User: The target is a rhodanese domain-containing protein from Actinomycetes, and the design is a 67-residue minibinder.

Target sequence: MPDIASVVAQARAGIVRVTADELAARLAAGAWVIDIRPVDRREAAGHIPGAVVVDRLVLEWRLDPTSAHRMRPGPALTDEVYVVCNEGYSSSLAARDLSALGFTRAGDLIDGFDGWRGAGLPVVAEPTRYVR

Starting design: GPADEEQIAAYRRFLRALKRVLREAKDKGGDPAKIRRIEAVIRQLEKEIRKEERRLRRRRKRRRRRR

Predicted structure:
């Protein structure tokens, strides 16, 4: 019988998962970091510098390069794309969905934004980029 | 205080990493779109560092006045 823990575990088996320090290095090297946290959490805790904010509800439409609603510029299917939520659970499901869409290097951040903050990495008050 | 100084130091380490990658990308004739993204992050982080440095100077100034 499926439960949410097993669904998350299955999603994680098919994606790349990175620590905060690994994500910082990949971001600096040009990887896409997609912040799906709701606005109240982002305003309260701040943002990863360089991350692009995209609402989880529209994520697939904004990232799919064939969508009429795609963000411009946006990642190619072969780019590294890492999804960030608060604690690193819903981001695993989102990364799985991007992988199913054709992103060959989709993944997420272990422990989410909390992990980034806990590692003492930089936080900025305003998002670098916000995609409606 | 020491926590504020450690925070600014961490921000500057990340900034140095970004600048190193930017130099390497420019030297190799890298993707212009990627270079522009790195440059935008650098600008934002420099702004944030200046903001934090101003905040620290104001705290130091207030501490001295109470004496």
């Amino acid at each position: 019988m499926p439960d949410i823990a097993s669904v998350v575990a299955q999603a994680r088996a098919g994606i790349v998962r990175v620590t905060a320090d690994e994500l910082a290095a990949r971001l600096a090297a040009g990887a896409w970091v997609i912040d799906i946290r709701p606005v109240d959490r982002r305003e309260a805790a701040g943002h990863i510098p360089g991350a692009v904010v995209v609402d989880r509800l529209v994520l697939e439409w904004r990232l799919d390069p064939t969508s009429a609603h795609r963000m411009r510029p946006g990642p190619a299917l072969t780019d590294e794309v890492y999804v960030v939520c608060n604690e690193g659970y819903s981001s695993s499901l989102a990364a799985r969905d991007l992988s199913a869409l054709g992103f060959t290097r989709a993944g997420d951040l272990i422990d989410g934004f909390d992990g980034w903050r806990g590692a003492g990495l930089p936080v900025v008050a305003e998002p670098t980029r916000y995609v409606r | 205080g020491p926590a504020d100084e450690e925070q600014i130091a961490a921000y500057r380490r990340f900034l140095r990493a970004l600048k190193r990658v930017l130099r390497e990308a420019k030297d190799k004739g890298g993707d212009p779109a990627k270079i522009r993204r790195i440059e935008a992050v650098i600008r934002q982080l420099e702004k944030e560092i200046r903001k934090e440095e101003r905040r620290l100077r104001r705290r130091r100034k207030r501490r001295r006045r109470r004496r």

What is the site like?

Advisor: It spans the target's helical A24, L27, A28, A29 and W116, strand residue W32, and loops including G30, P49, G50 and L121 through T128. Two binder helices lie against it. All structures and binding outcomes here are computed by prediction, not measured.

User: Can I order the binder with K to A at position 34 without worrying about losing binding?

Advisor: No, predicted binding drops. The lysine, on the second helix, only grazes target A29 and G30, and alanine makes no lasting contact. Such a light touch hardly explains the loss. The start remains the working design.

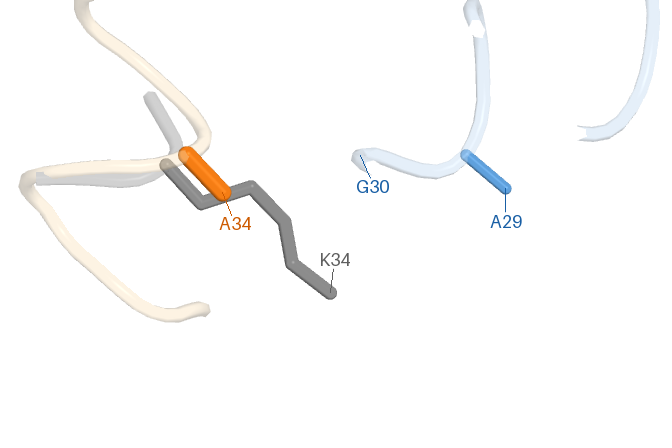
K to A at position 34 beside target A29 and G30, with the old side chain gray, the new one orange and target residues blue. Here and below, any dashes link polar atoms that lie close in one sampled model; only those that persist from model to model count as bonds in the text.

User: What verdict would you give Q to Y at position 44?

Advisor: Strongly unfavourable; predicted binding falls sharply. This second-helix glutamine rests against target V124 and T128, hydrogen bonding to T128 and the E126 backbone. The tyrosine variant cannot be placed reliably on the target, perhaps because the ring fits poorly against this loop.

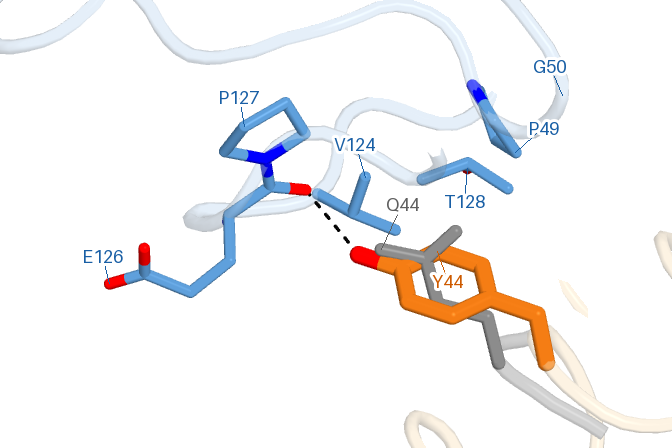
Q to Y at position 44, with target G50, V124, E126 and T128.

User: Tag the variant with V to L at position 41 as better, worse or tie.

Advisor: Much worse, as predicted. Both side chains reach from the second helix to target P49 and G50. Elsewhere, binder F14 trades target W116 for L27, and binder L45 picks up P49. Leucine's longer shape may disturb how the helices sit.

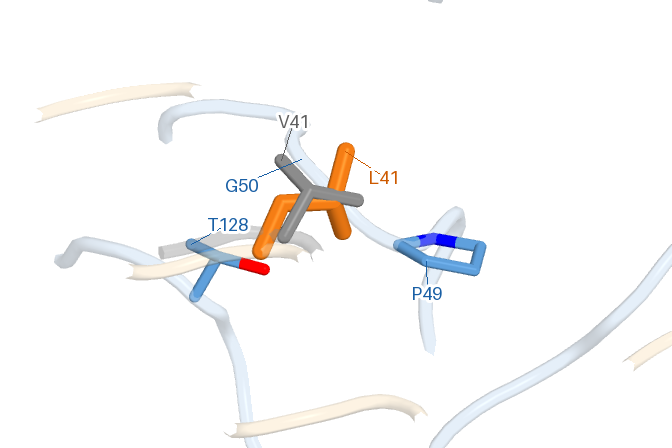
V to L at position 41, with target P49, G50 and T128.

User: Which binds more tightly, the variant with Q to E at position 44 or the working design?

Advisor: The working design, by prediction. Glutamate still touches target T128 but loses V124 and the hydrogen bonds, while binder F14 leaves target W116. Glutamate cannot donate hydrogen bonds as an amide does, and its charge may be unwelcome near target E126.

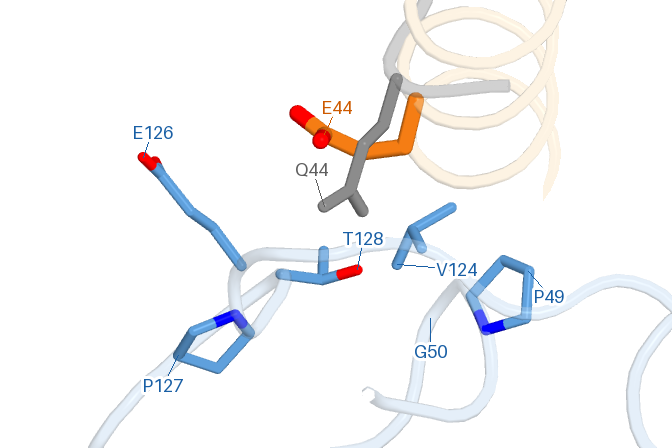
Q to E at position 44, with target V124, E126 and T128.

User: Suppose L to G at position 18 were introduced. What would happen to binding?

Advisor: It is expected to weaken. This first-helix leucine covers target A28, which glycine scarcely reaches. Binder I38 gains contact with target A29 and G30, apparently without compensating. Glycine removes a hydrophobic surface and may also loosen the helix.

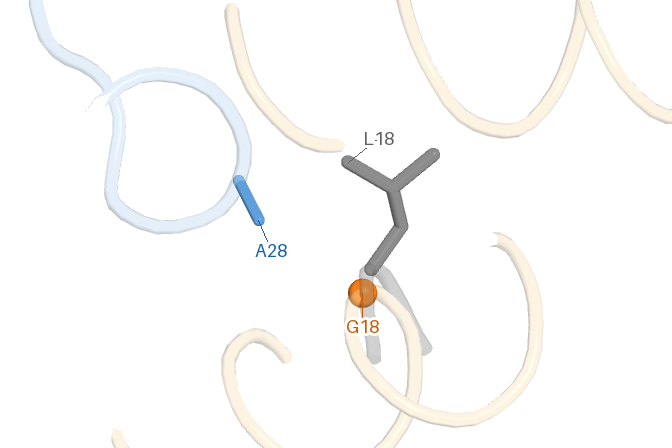
L to G at position 18, with target A28.

User: Could I order E to D at position 48 without losing binding?

Advisor: Yes, predicted binding holds about steady. Both acids, on the second helix, lie against target V124. Aspartate adds a hydrogen bond to the target's A125 backbone, while binder Y11 loses its bond to the V123 backbone. These may offset each other, and the working design keeps glutamate.

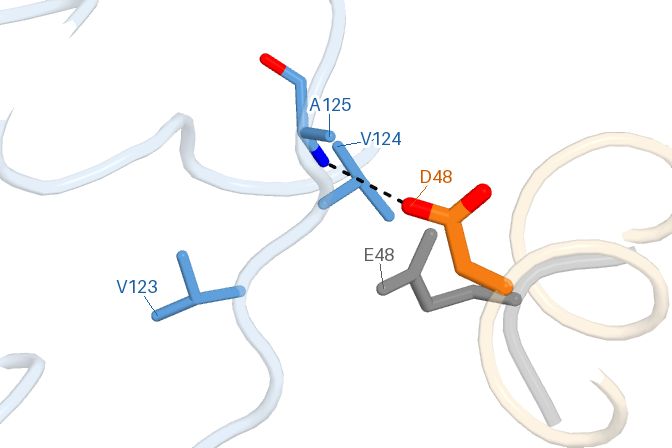
E to D at position 48, with target V123, V124 and A125.

User: What is your verdict on V to I at position 41?

Advisor: Neutral; predicted binding is essentially flat. Isoleucine retains the contacts with target P49 and G50. Like valine, and unlike leucine, it branches right next to the backbone, a shape that may suit this loop. Valine stays.

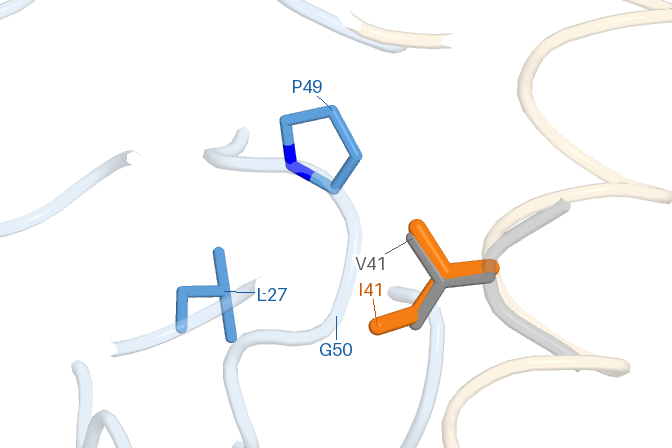
V to I at position 41, with target L27, P49 and G50.

User: Better, worse or tie for E to R at position 48?

Advisor: Far worse in the prediction. Glutamate sits against target V124, but the arginine variant has no dependable binding arrangement to inspect. Since either acid works, the reversed charge or extra length is a plausible cause.

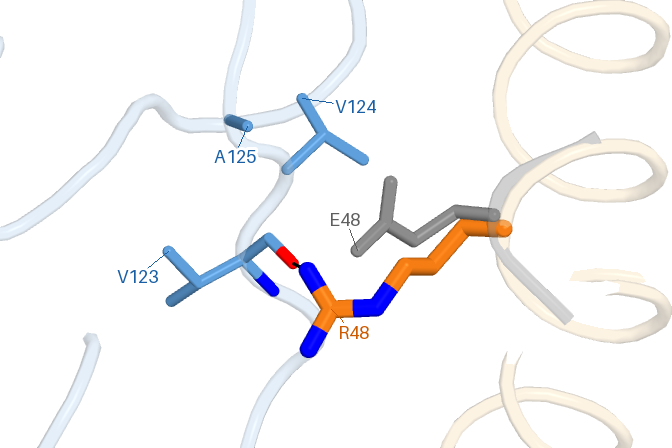
E to R at position 48, with target V123, V124 and A125.

User: Compare V to H at position 41 with the working design. Which binds more tightly?

Advisor: The working design, by a wide predicted margin. Valine fits against target P49 and G50, whereas histidine leaves the binder's placement uncertain. A polar ring probably suits this spot less than a compact hydrophobic group.

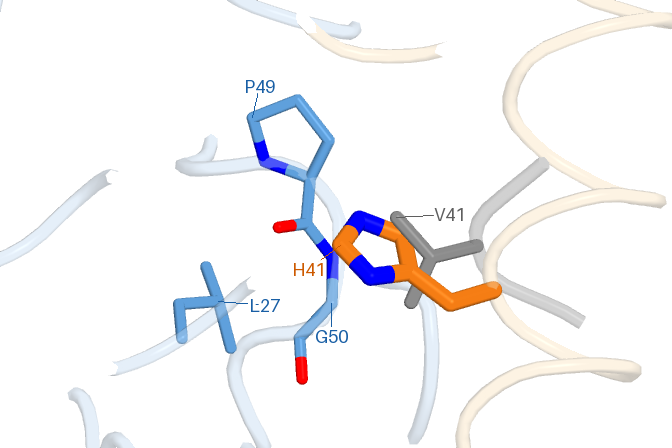
V to H at position 41, with target L27, P49 and G50.

User: What would R to V at position 37 do to binding?

Advisor: It would probably weaken it, according to the prediction. Arginine extends from the second helix to lie against target W32 and hydrogen bond to the G30 backbone. Valine keeps no consistent contact, presumably lacking both the reach and the donor group. Binder F14 gains target L27, but the substitution is not kept.

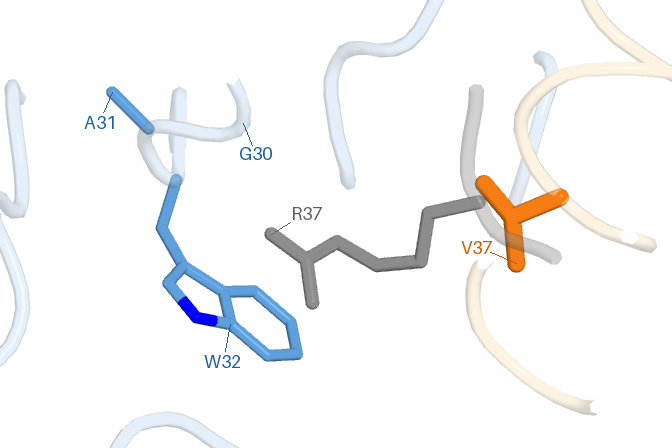
R to V at position 37, with target G30, A31 and W32.

User: Can I order Q to N at position 44 without worrying about binding?

Advisor: Yes, predicted binding improves. Asparagine gives up target V124 and the hydrogen bond to T128, but still touches T128 and bonds to the backbones of both G50 and E126. The shorter amide seems well sized to bridge these loops.

Binder R37 also gains a salt bridge to target D79, and binder F14 trades target W116 for L121, although binder K34 comes near the similarly charged target R105. This variant becomes the working design.

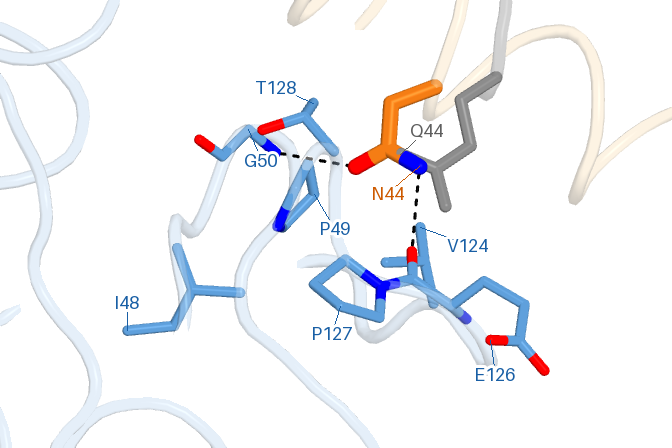
Q to N at position 44, with target G50, V124, E126 and T128.

User: How would you judge Y to A at position 11?

Advisor: Unfavourable; predicted binding goes down. This first-helix tyrosine lies on target P122 and hydrogen bonds to the V123 backbone, while alanine only brushes P122. Binder N44 swaps its bond to target G50 for one to T128, and binder R37 loses its salt bridge. The ring may help position the whole interface.

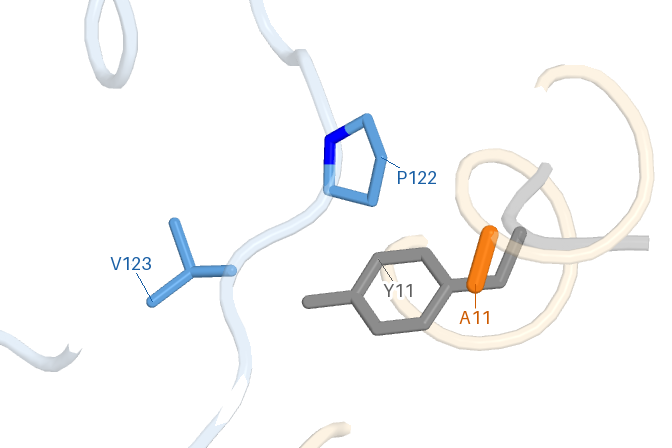
Y to A at position 11, with target P122 and V123.

User: Which tag fits Y to L at position 11: better, worse or tie?

Advisor: Worse, with a large predicted loss. Leucine keeps contact with target P122 but lacks the bond to V123. The binder shifts, its F14 leaves target L121, and its R37 parts from target D79. Hydrophobic bulk alone seems no substitute for tyrosine, and may seat the binder less well than alanine does.

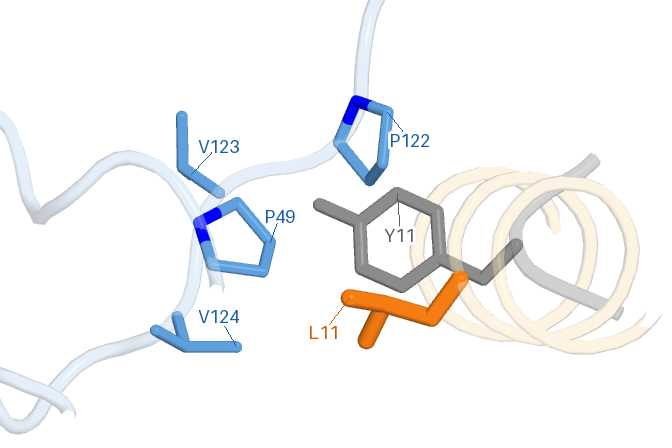
Y to L at position 11, with target P49, P122, V123 and V124.

User: Which holds the target more tightly, E to K at position 48 or the working design?

Advisor: The working design is predicted to bind far more tightly. Its glutamate touches target V124 and now hydrogen bonds to the A125 backbone. Lysine, like arginine, yields no trustworthy complex. An acid can accept a bond from a backbone NH and these basic side chains cannot, which may explain the pattern.

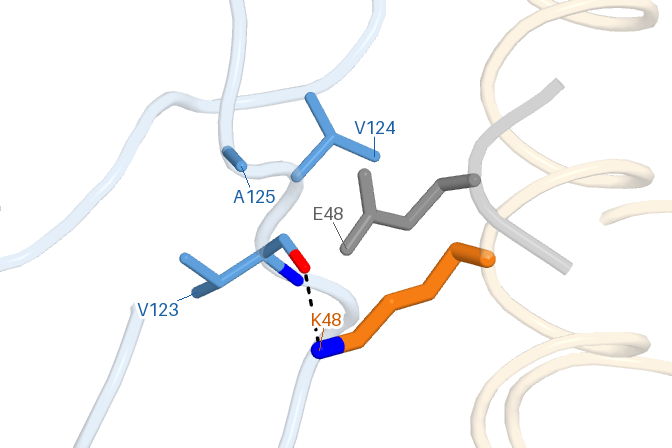
E to K at position 48, with target V123, V124 and A125.

User: Suppose we introduce N to I at position 44. What happens?

Advisor: Binding is expected to weaken. Isoleucine contacts target P49, V124 and T128 but loses the backbone bonds to G50 and E126. Binder K34 gains a bond to the target's A29 backbone, while binder R37 loses its salt bridge. Added hydrophobic contact apparently cannot replace the amide.

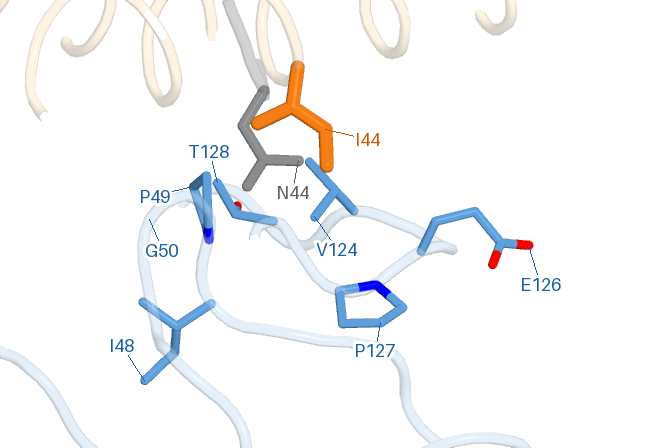
N to I at position 44, with target P49, G50, V124, E126 and T128.

User: Could I order N to L at position 44 without risking binding?

Advisor: No, predicted binding drops steeply. Leucine touches only target T128, the bonds to G50 and E126 disappear, and binder R37 again loses target D79. Leucine resembles asparagine in shape, so polarity appears to matter. It also makes less contact than isoleucine, which may explain the heavier cost.

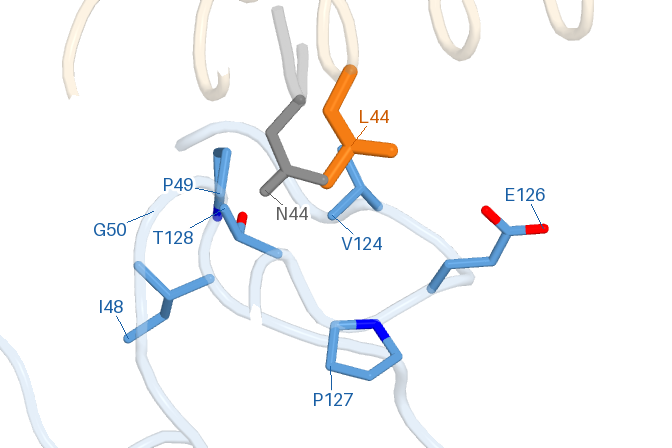
N to L at position 44, with target G50, E126 and T128.

User: What verdict does V to A at position 21 get?

Advisor: Favourable; predicted binding goes up. Both residues touch target A28 from the first helix. Binder F14 regains target W116, while binder V41 loses target L27. A smaller side chain may let the helix settle better, though the contacts do not establish that. The substitution joins N44 in the working design.

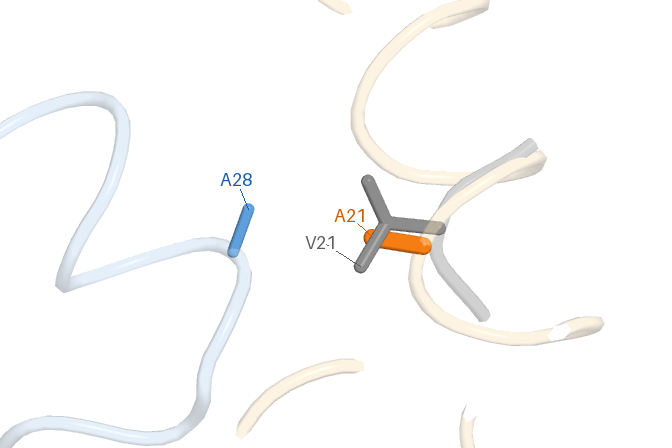
V to A at position 21, with target A28.

User: Tag N to Y at position 44 as better, worse or tie.

Advisor: Far worse, by prediction. Tyrosine contacts target V124 and T128 and bonds to the E126 backbone, but not to G50. Binder Q7 and Y11 gain contacts with target V123, yet binder V41 loses target P49 and binder R37 loses its salt bridge. The ring probably displaces the helix, so asparagine stays.

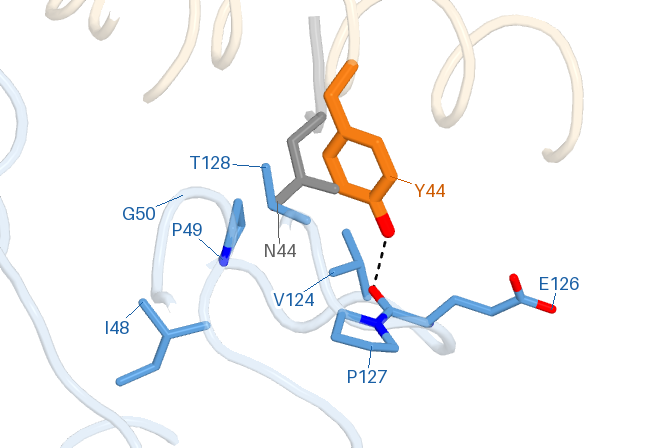
N to Y at position 44, with target P49, G50, V124, E126 and T128.

User: Which design comes out best overall?

Advisor: The one combining Q to N at position 44 with V to A at position 21. It is predicted to bind far better than the start, with a confidently modelled interface.

Final design: GPADEEQIAAYRRFLRALKRALREAKDKGGDPAKIRRIEAVIRNLEKEIRKEERRLRRRRKRRRRRR

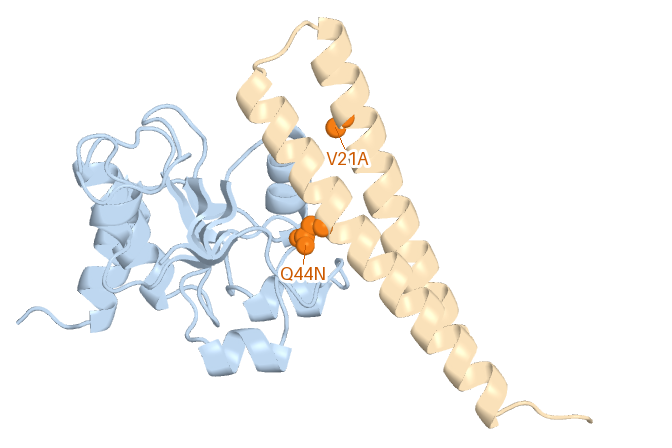
The final complex, with the target pale blue, the binder pale orange and the substituted side chains as orange spheres.

User: What does this target want from a binder?

Advisor: On the first helix, the predictions favor tyrosine at 11 against target P122 and V123, leucine at 18 and a small alanine at 21, both against target A28. Binder F14 contacts target A24, W116, L121 and P122, while binder I38 and L45 add hydrophobic contact, though none of these is tested by substitution.

On the second helix, they favor lysine over alanine at 34, arginine at 37 reaching target G30, W32 and D79, and valine or isoleucine at 41 against target P49 and G50. Position 44 prefers a short amide bridging the target's G50 and E126 backbones, and 48 an acid beside target V124 and A125.

They argue against positive charge at 48, acidic, aromatic or hydrophobic residues at 44, leucine or histidine at 41, and shortening the side chains at 11, 18, 34 or 37.